# Minibinder substitutions against a DUF6998 domain-containing protein

A target leucine, met by two binder phenylalanines, marked the site on this DUF6998 domain-containing protein from Alphaproteobacteria. All structures and effects on binding were computed, not measured.

Target sequence: MALKLSSKTNSQLLALIADCQNELRSRDVIQSANIVGDLAETYVCSALGLKRQGKSAKGVDAVGPDGTRYEIKGRRLTPWNKSRQLSALRGLDQKPFDVLAGVLFDERFQVQRAALIPYQVVRKRAGPMPRVNAHRFLLKDIVWDMPGVIDITDNVRKAEQAL

Starting binder, 85 residues: GDAEKKRRFLEKAEALFRSFLEQGVPRAELEAELRKAEATFDRLLAAGADDEELALVPIQLFVNMGALLVEARERARRSGGRRPR

Predicted starting complex, target first:
Amino acid sequence: MALKLSSKTNSQLLALIADCQNELRSRDVIQSANIVGDLAETYVCSALGLKRQGKSAKGVDAVGPDGTRYEIKGRRLTPWNKSRQLSALRGLDQKPFDVLAGVLFDERFQVQRAALIPYQVVRKRAGPMPRVNAHRFLLKDIVWDMPGVIDITDNVRKAEQAL
Amino acid sequence: GDAEKKRRFLEKAEALFRSFLEQGVPRAELEAELRKAEATFDRLLAAGADDEELALVPIQLFVNMGALLVEARERARRSGGRRPR
Repeated sequence: MALKLSSKTNSQLLALIADCQNELRSRDVIQSANIVGDLAETYVCSALGLKRQGKSAKGVDAVGPDGTRYEIKGRRLTPWNKSRQLSALRGLDQKPFDVLAGVLFDERFQVQRAALIPYQVVRKRAGPMPRVNAHRFLLKDIVWDMPGVIDITDNVRKAEQAL
Repeated sequence: GDAEKKRRFLEKAEALFRSFLEQGVPRAELEAELRKAEATFDRLLAAGADDEELALVPIQLFVNMGALLVEARERARRSGGRRPR
């Protein structure tokens, strides 16, 4: 049976949002107000056996046992916002990571696609942003066809299902 | 040279092996993945692959070992009778 949301006041709906976020936080699935970014980190780290890293230690989201530095970014696609643009890549020319893990979610927060993208592919495709030391990267479907990109969609979906 | 490139690959592969072994992936499964990755690396090295192509081998090995870890955790969970998360 679907929840009858149309019978609820705005205050009741906001309380449900808070309750759901608190429950996800209690499960350590999210840690902040950035649900999409937190989900991407949780699922990628689970899928690859990575321990989540504090940003202050290395400036990246995770470091593999072999020293490979991973930046992890998620993007939720909705009918009203189909942009594939990931959050800004600061200092890209200084090679702040070795691999970008990108995760696309559908409107209902289910994993659609995921990829490991080598720095060289990211740098080649990223466009500069005016007046800042940052680049924009569009996680379009063509990226999965590019040499060096590893499709981890199934790995990330399995991690999603196991949580 | 080629010898130095192989040495760096082996260092990365060993670090991955130790990490996943400690996390509970059976040694035999990790050894099988390592043998496949080393064979791939050797073929690419002999074929003159560039550094970008060679660097993908340990990354793919990492992905494959991660998949083994997820499977190992599922087996342990079913054997232990743990409640669903």

That leucine was L48, and its partners were F20 and F62. The binder's first helix also lay against target P65 and D66, while its third reached target Q120, G148, I150 and I152. Each variant was made from the parent, meaning the best binder up to that point.

1. After F to Y at position 20 and G to I at position 66, the binder showed a large loss in predicted affinity. Y20 only grazed target L48, where F20 had packed, while I66 now pressed against it and binder V63 gained target I150. Either a hydroxyl or extra bulk may have disturbed the fit around the leucine.

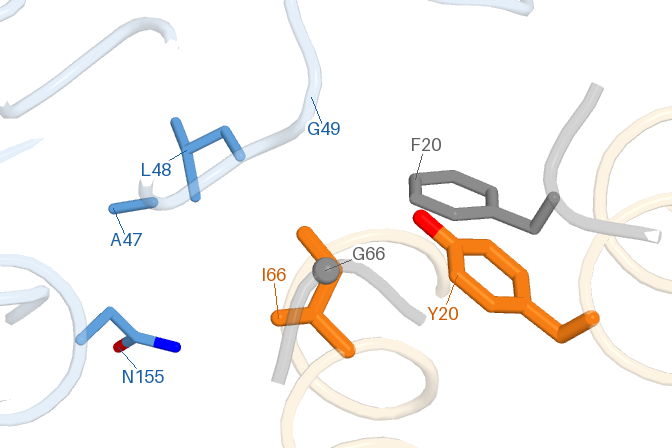
F to Y at 20 and G to I at 66 near target A47, L48 and G49, with old side chains gray, new ones orange and target residues blue. Throughout, dashed lines are the polar contacts of just the one model drawn; a bond that most other predictions lack is treated as absent in the text.

2. The form with L to R at position 10 was predicted to perform on a par with the parent. Neither side chain on the first helix kept contact with the target, which probably explained why the charge was tolerated. Binder V63 gained target L48, without evident benefit.

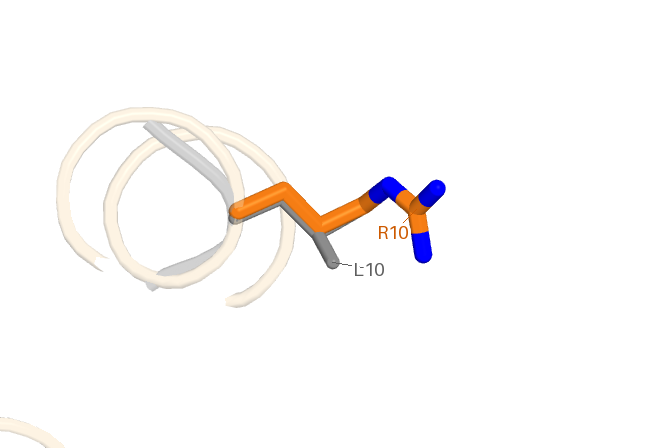
L to R at 10, with no target residue close enough to draw.

3. Introducing M to F at position 65 left predicted affinity essentially unchanged. Although on the third helix, neither methionine nor the aromatic ring engaged the target steadily.

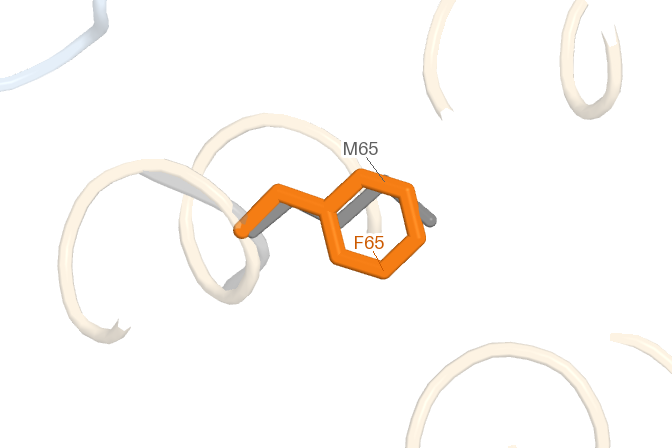
M to F at 65, with no target residue nearby.

4. Modelled binding after A to G at position 15 and L to V at position 69 was far worse than the parent's. A15 had rested on target D66, and L69 had brushed target G49. The variant could not be placed reliably. Both new residues favor helices less, a possible cause.

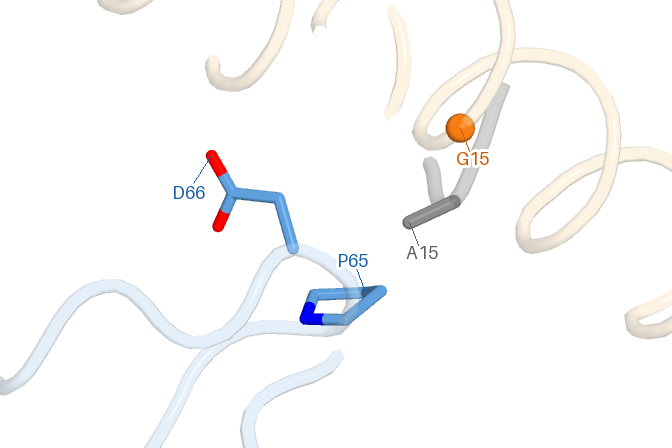
A to G at 15 beside target P65 and D66.

5. After F to Y at position 62, the binder roughly matched the parent in predicted affinity. The ring kept target L48, L50, P65 and Y70, and added contact with target G64 and a hydrogen bond to the L48 backbone. That bond may only have repaid the cost of removing water from the hydroxyl. F62 stayed.

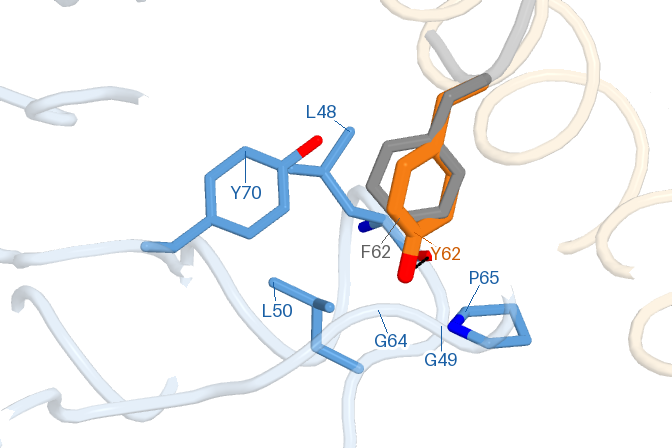
F to Y at 62 among target L48, L50, P65 and Y70.

6. The form with A to W at position 15 performed far worse than the parent in the prediction. Alanine had fitted against target D66, whereas tryptophan gave no dependable binding arrangement, suggesting too little room between the first helix and this loop.

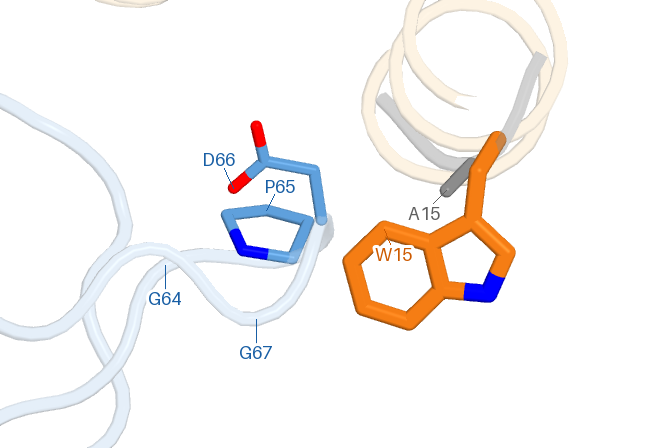
A to W at 15 beside target G64 through G67.

7. Introducing V to D at position 70 sharply decreased predicted affinity. V70 had lightly touched target S46 and A47, and the variant's placement was uncertain. A carboxylate may have been unwelcome by the end of that target helix, where backbone carbonyls carry partial negative charge.

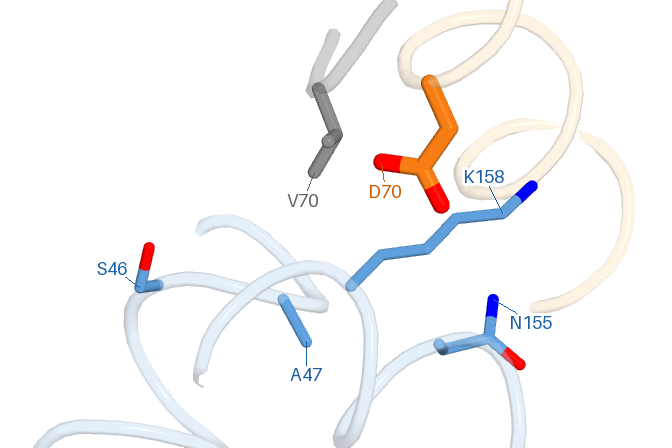
V to D at 70 near target S46, A47, N155 and K158.

8. Computed binding after Q to E at position 23 and A to V at position 67 was far worse than the parent's. Q23 had skimmed target G49, and A67 target A47 and N155. No reliable complex emerged, and those slight contacts did not explain the loss.

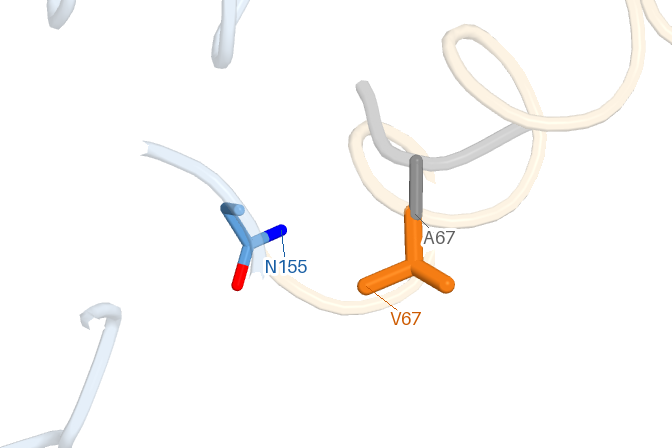
A to V at 67 beside target N155.

9. After Q to T at position 23 and I to V at position 59, predicted affinity fell steeply. T23 lost the light touch on target G49, while V59 still met target I150. Binder E52 gained a hydrogen bond to target Q120 and binder F62 reached target G64, but binder F20 left target L48. That lost hydrophobic packing may have outweighed the gains.

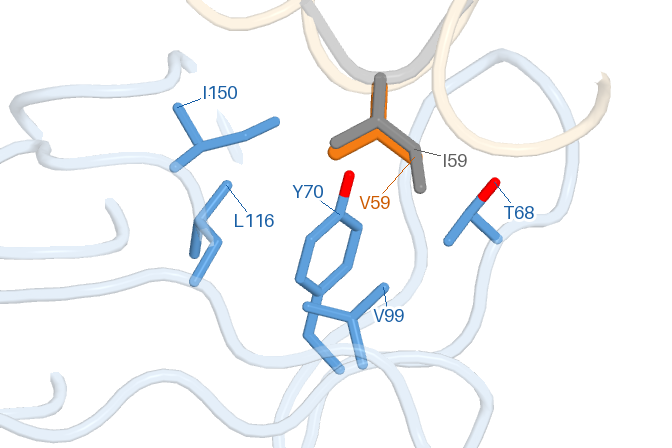
I to V at 59 near target V99, L116 and I150.

10. The form with V to E at position 63 and E to L at position 74 was predicted to perform far worse than the parent, and had no trustworthy placement. V63 had sat against target I152, whereas E74 had no lasting contact. Charge on a hydrophobic patch was the likelier cause, though it was not tested alone.

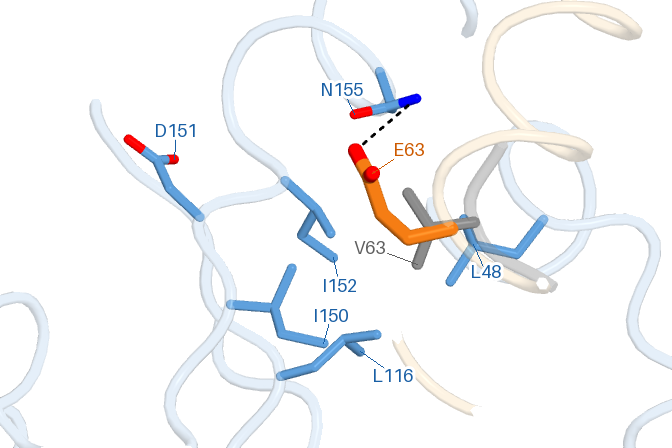
V to E at 63 near target L48, I150 and I152.

11. Introducing L to I at position 16 and S to W at position 19 increased predicted affinity. Like serine, W19 met target P65, but it also lay against target G49 and hydrogen-bonded to its backbone, which a glycine leaves accessible. I16 kept target D66 but lost P65, and binder K12 lost its salt bridge to D66. Both substitutions entered the new parent.

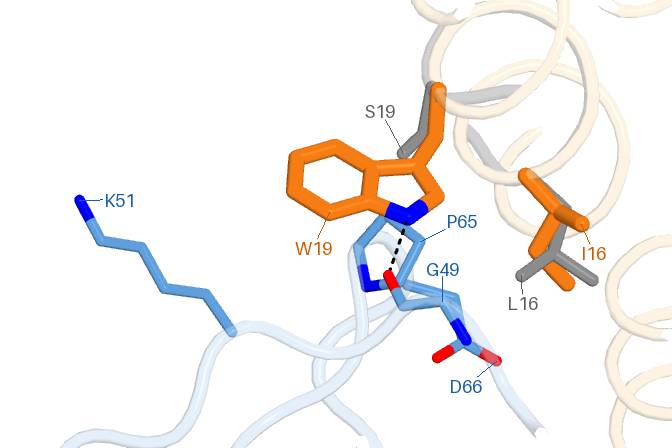
L to I at 16 and S to W at 19 near target G49, K51, P65 and D66.

12. Modelled binding after I to V at position 59 and G to W at position 66 was far worse than the new parent's. I59 had contacted target V99 and I150, and G66 had grazed target A47 and L48. The variant had no convincing placement, perhaps through lost packing at 59, crowding at 66, or both.

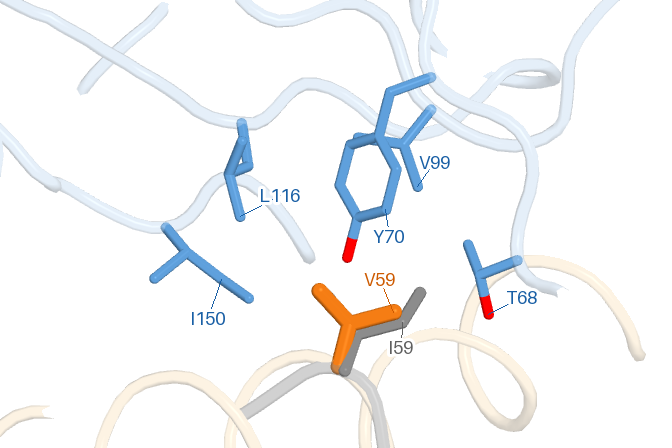
I to V at 59 among target Y70, V99 and I150.

13. After A to P at position 67, the binder showed a loss in predicted affinity. P67 kept alanine's faint contact with target N155 but not with target A47. Proline lacks a backbone amide hydrogen and may have distorted the third helix.

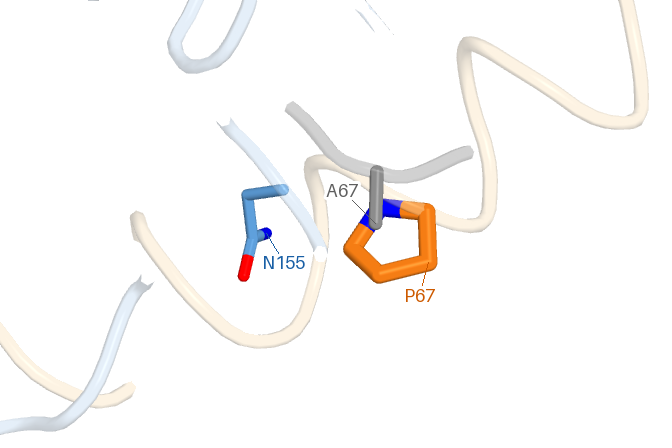
A to P at 67 beside target N155.

14. The form with F to W at position 20 was predicted to perform worse than the parent. W20 retained target L48 and added G49, so the contacts alone did not explain the decline. The larger ring may have fitted less comfortably.

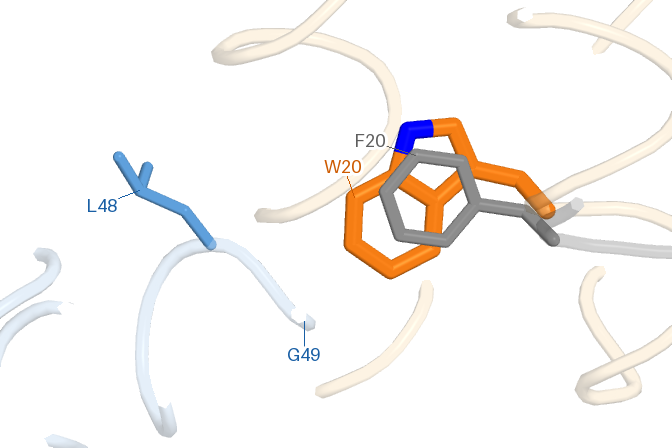
F to W at 20 beside target L48 and G49.

15. Introducing E to F at position 52 increased predicted affinity. Glutamate had met only target Q120, whereas the ring also reached target P118, P147 and G148. The prolines and glycine plausibly offered a good surface for an aromatic face. Binder V70 also settled against target A47. F52 was carried forward.

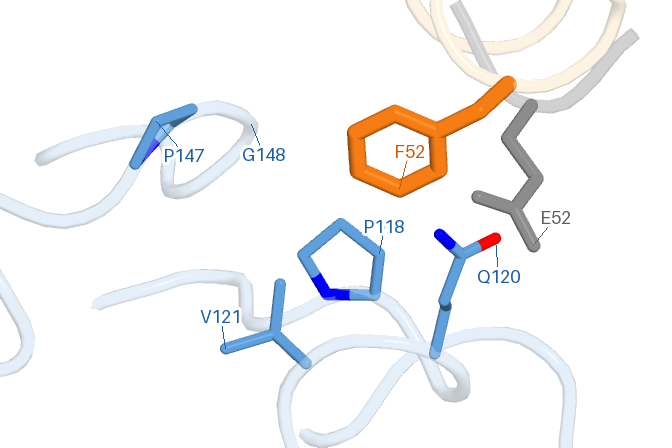
E to F at 52 among target P118, Q120, P147 and G148.

16. Computed binding after Q to R at position 23 and R to D at position 85 was on par with the parent's. R23 gave up a marginal contact with target G49, and the binder's last residue had no stable contact in either form. Neither substitution was kept.

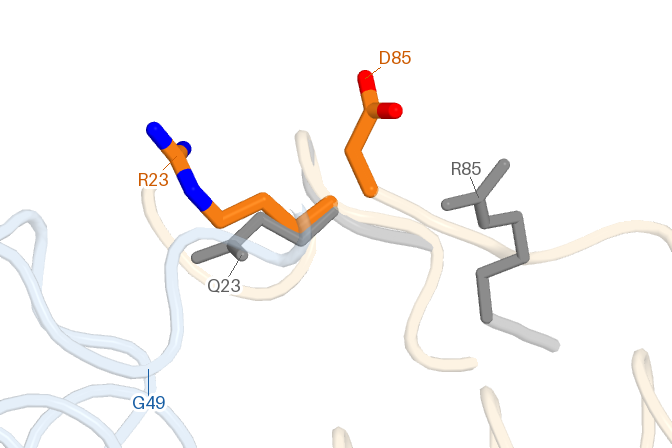
Q to R at 23 and R to D at 85, with target G49.

17. After W to S at position 19, predicted affinity stayed about level with the parent's. Serine kept target P65 but lost target G49, K51 and the backbone hydrogen bond, while binder V70 gained target K158. Tryptophan's extra contacts thus seemed dispensable with I16 and F52 present, although the parent retained W19.

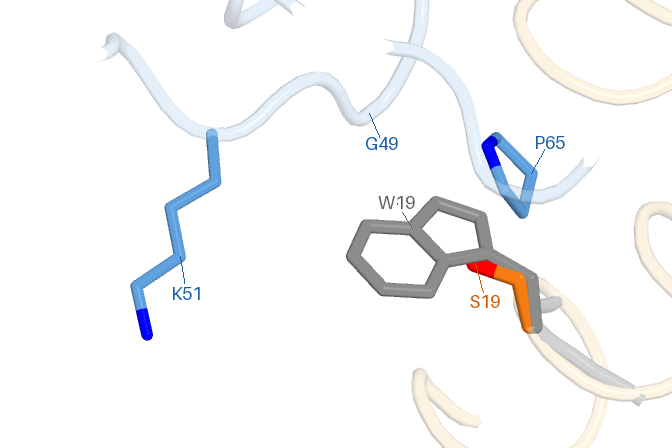
W to S at 19 near target G49, K51 and P65.

18. The form with K to N at position 12 and V to L at position 63 was predicted to perform far worse than the parent. K12 had leaned on target D66 and V63 on target I152, and the variant could not be positioned with confidence. Losing a positive charge near aspartate or overfilling the hydrophobic patch could each have contributed.

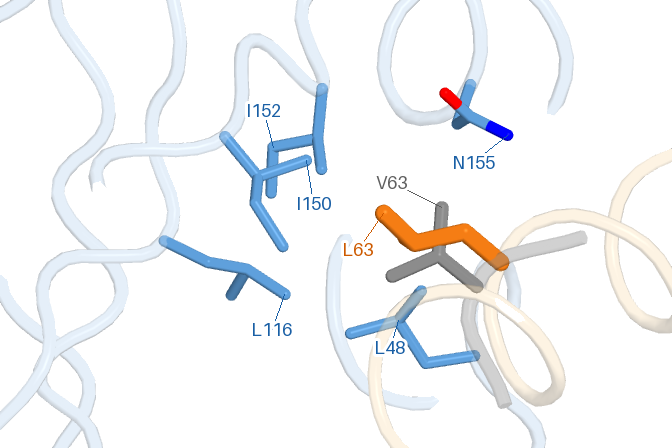
V to L at 63 near target L48, I150 and I152.

The best design was variant 15, which combined L to I at position 16, S to W at position 19 and E to F at position 52. It was predicted to bind better than the starting binder, with a confidently modelled interface.

Final sequence: GDAEKKRRFLEKAEAIFRWFLEQGVPRAELEAELRKAEATFDRLLAAGADDFELALVPIQLFVNMGALLVEARERARRSGGRRPR

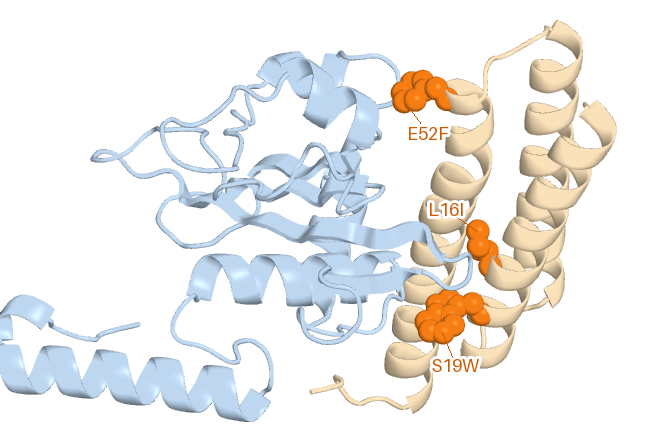
The final complex, with the target pale blue, the binder pale orange and side chains changed from the start as orange spheres.

Overall, the predictions favored a hydrophobic binder face: F20 and F62 around target L48, with tyrosine tolerated at 62, and I59 and V63 against target I150 and I152. An aromatic ring at 52, against target P118 and P147, gave the only gain traced to a single substitution. Along target P65 and D66, they favored a small alanine at 15 and the pair I16 and W19, although serine served about as well at 19 in the final background.

They disfavored tryptophan at 15 or 20, proline at 67 and aspartate at 70. Bulky residues at 66, valine at 59, and glutamate or leucine at 63 also looked best avoided, though each was tried only alongside another substitution.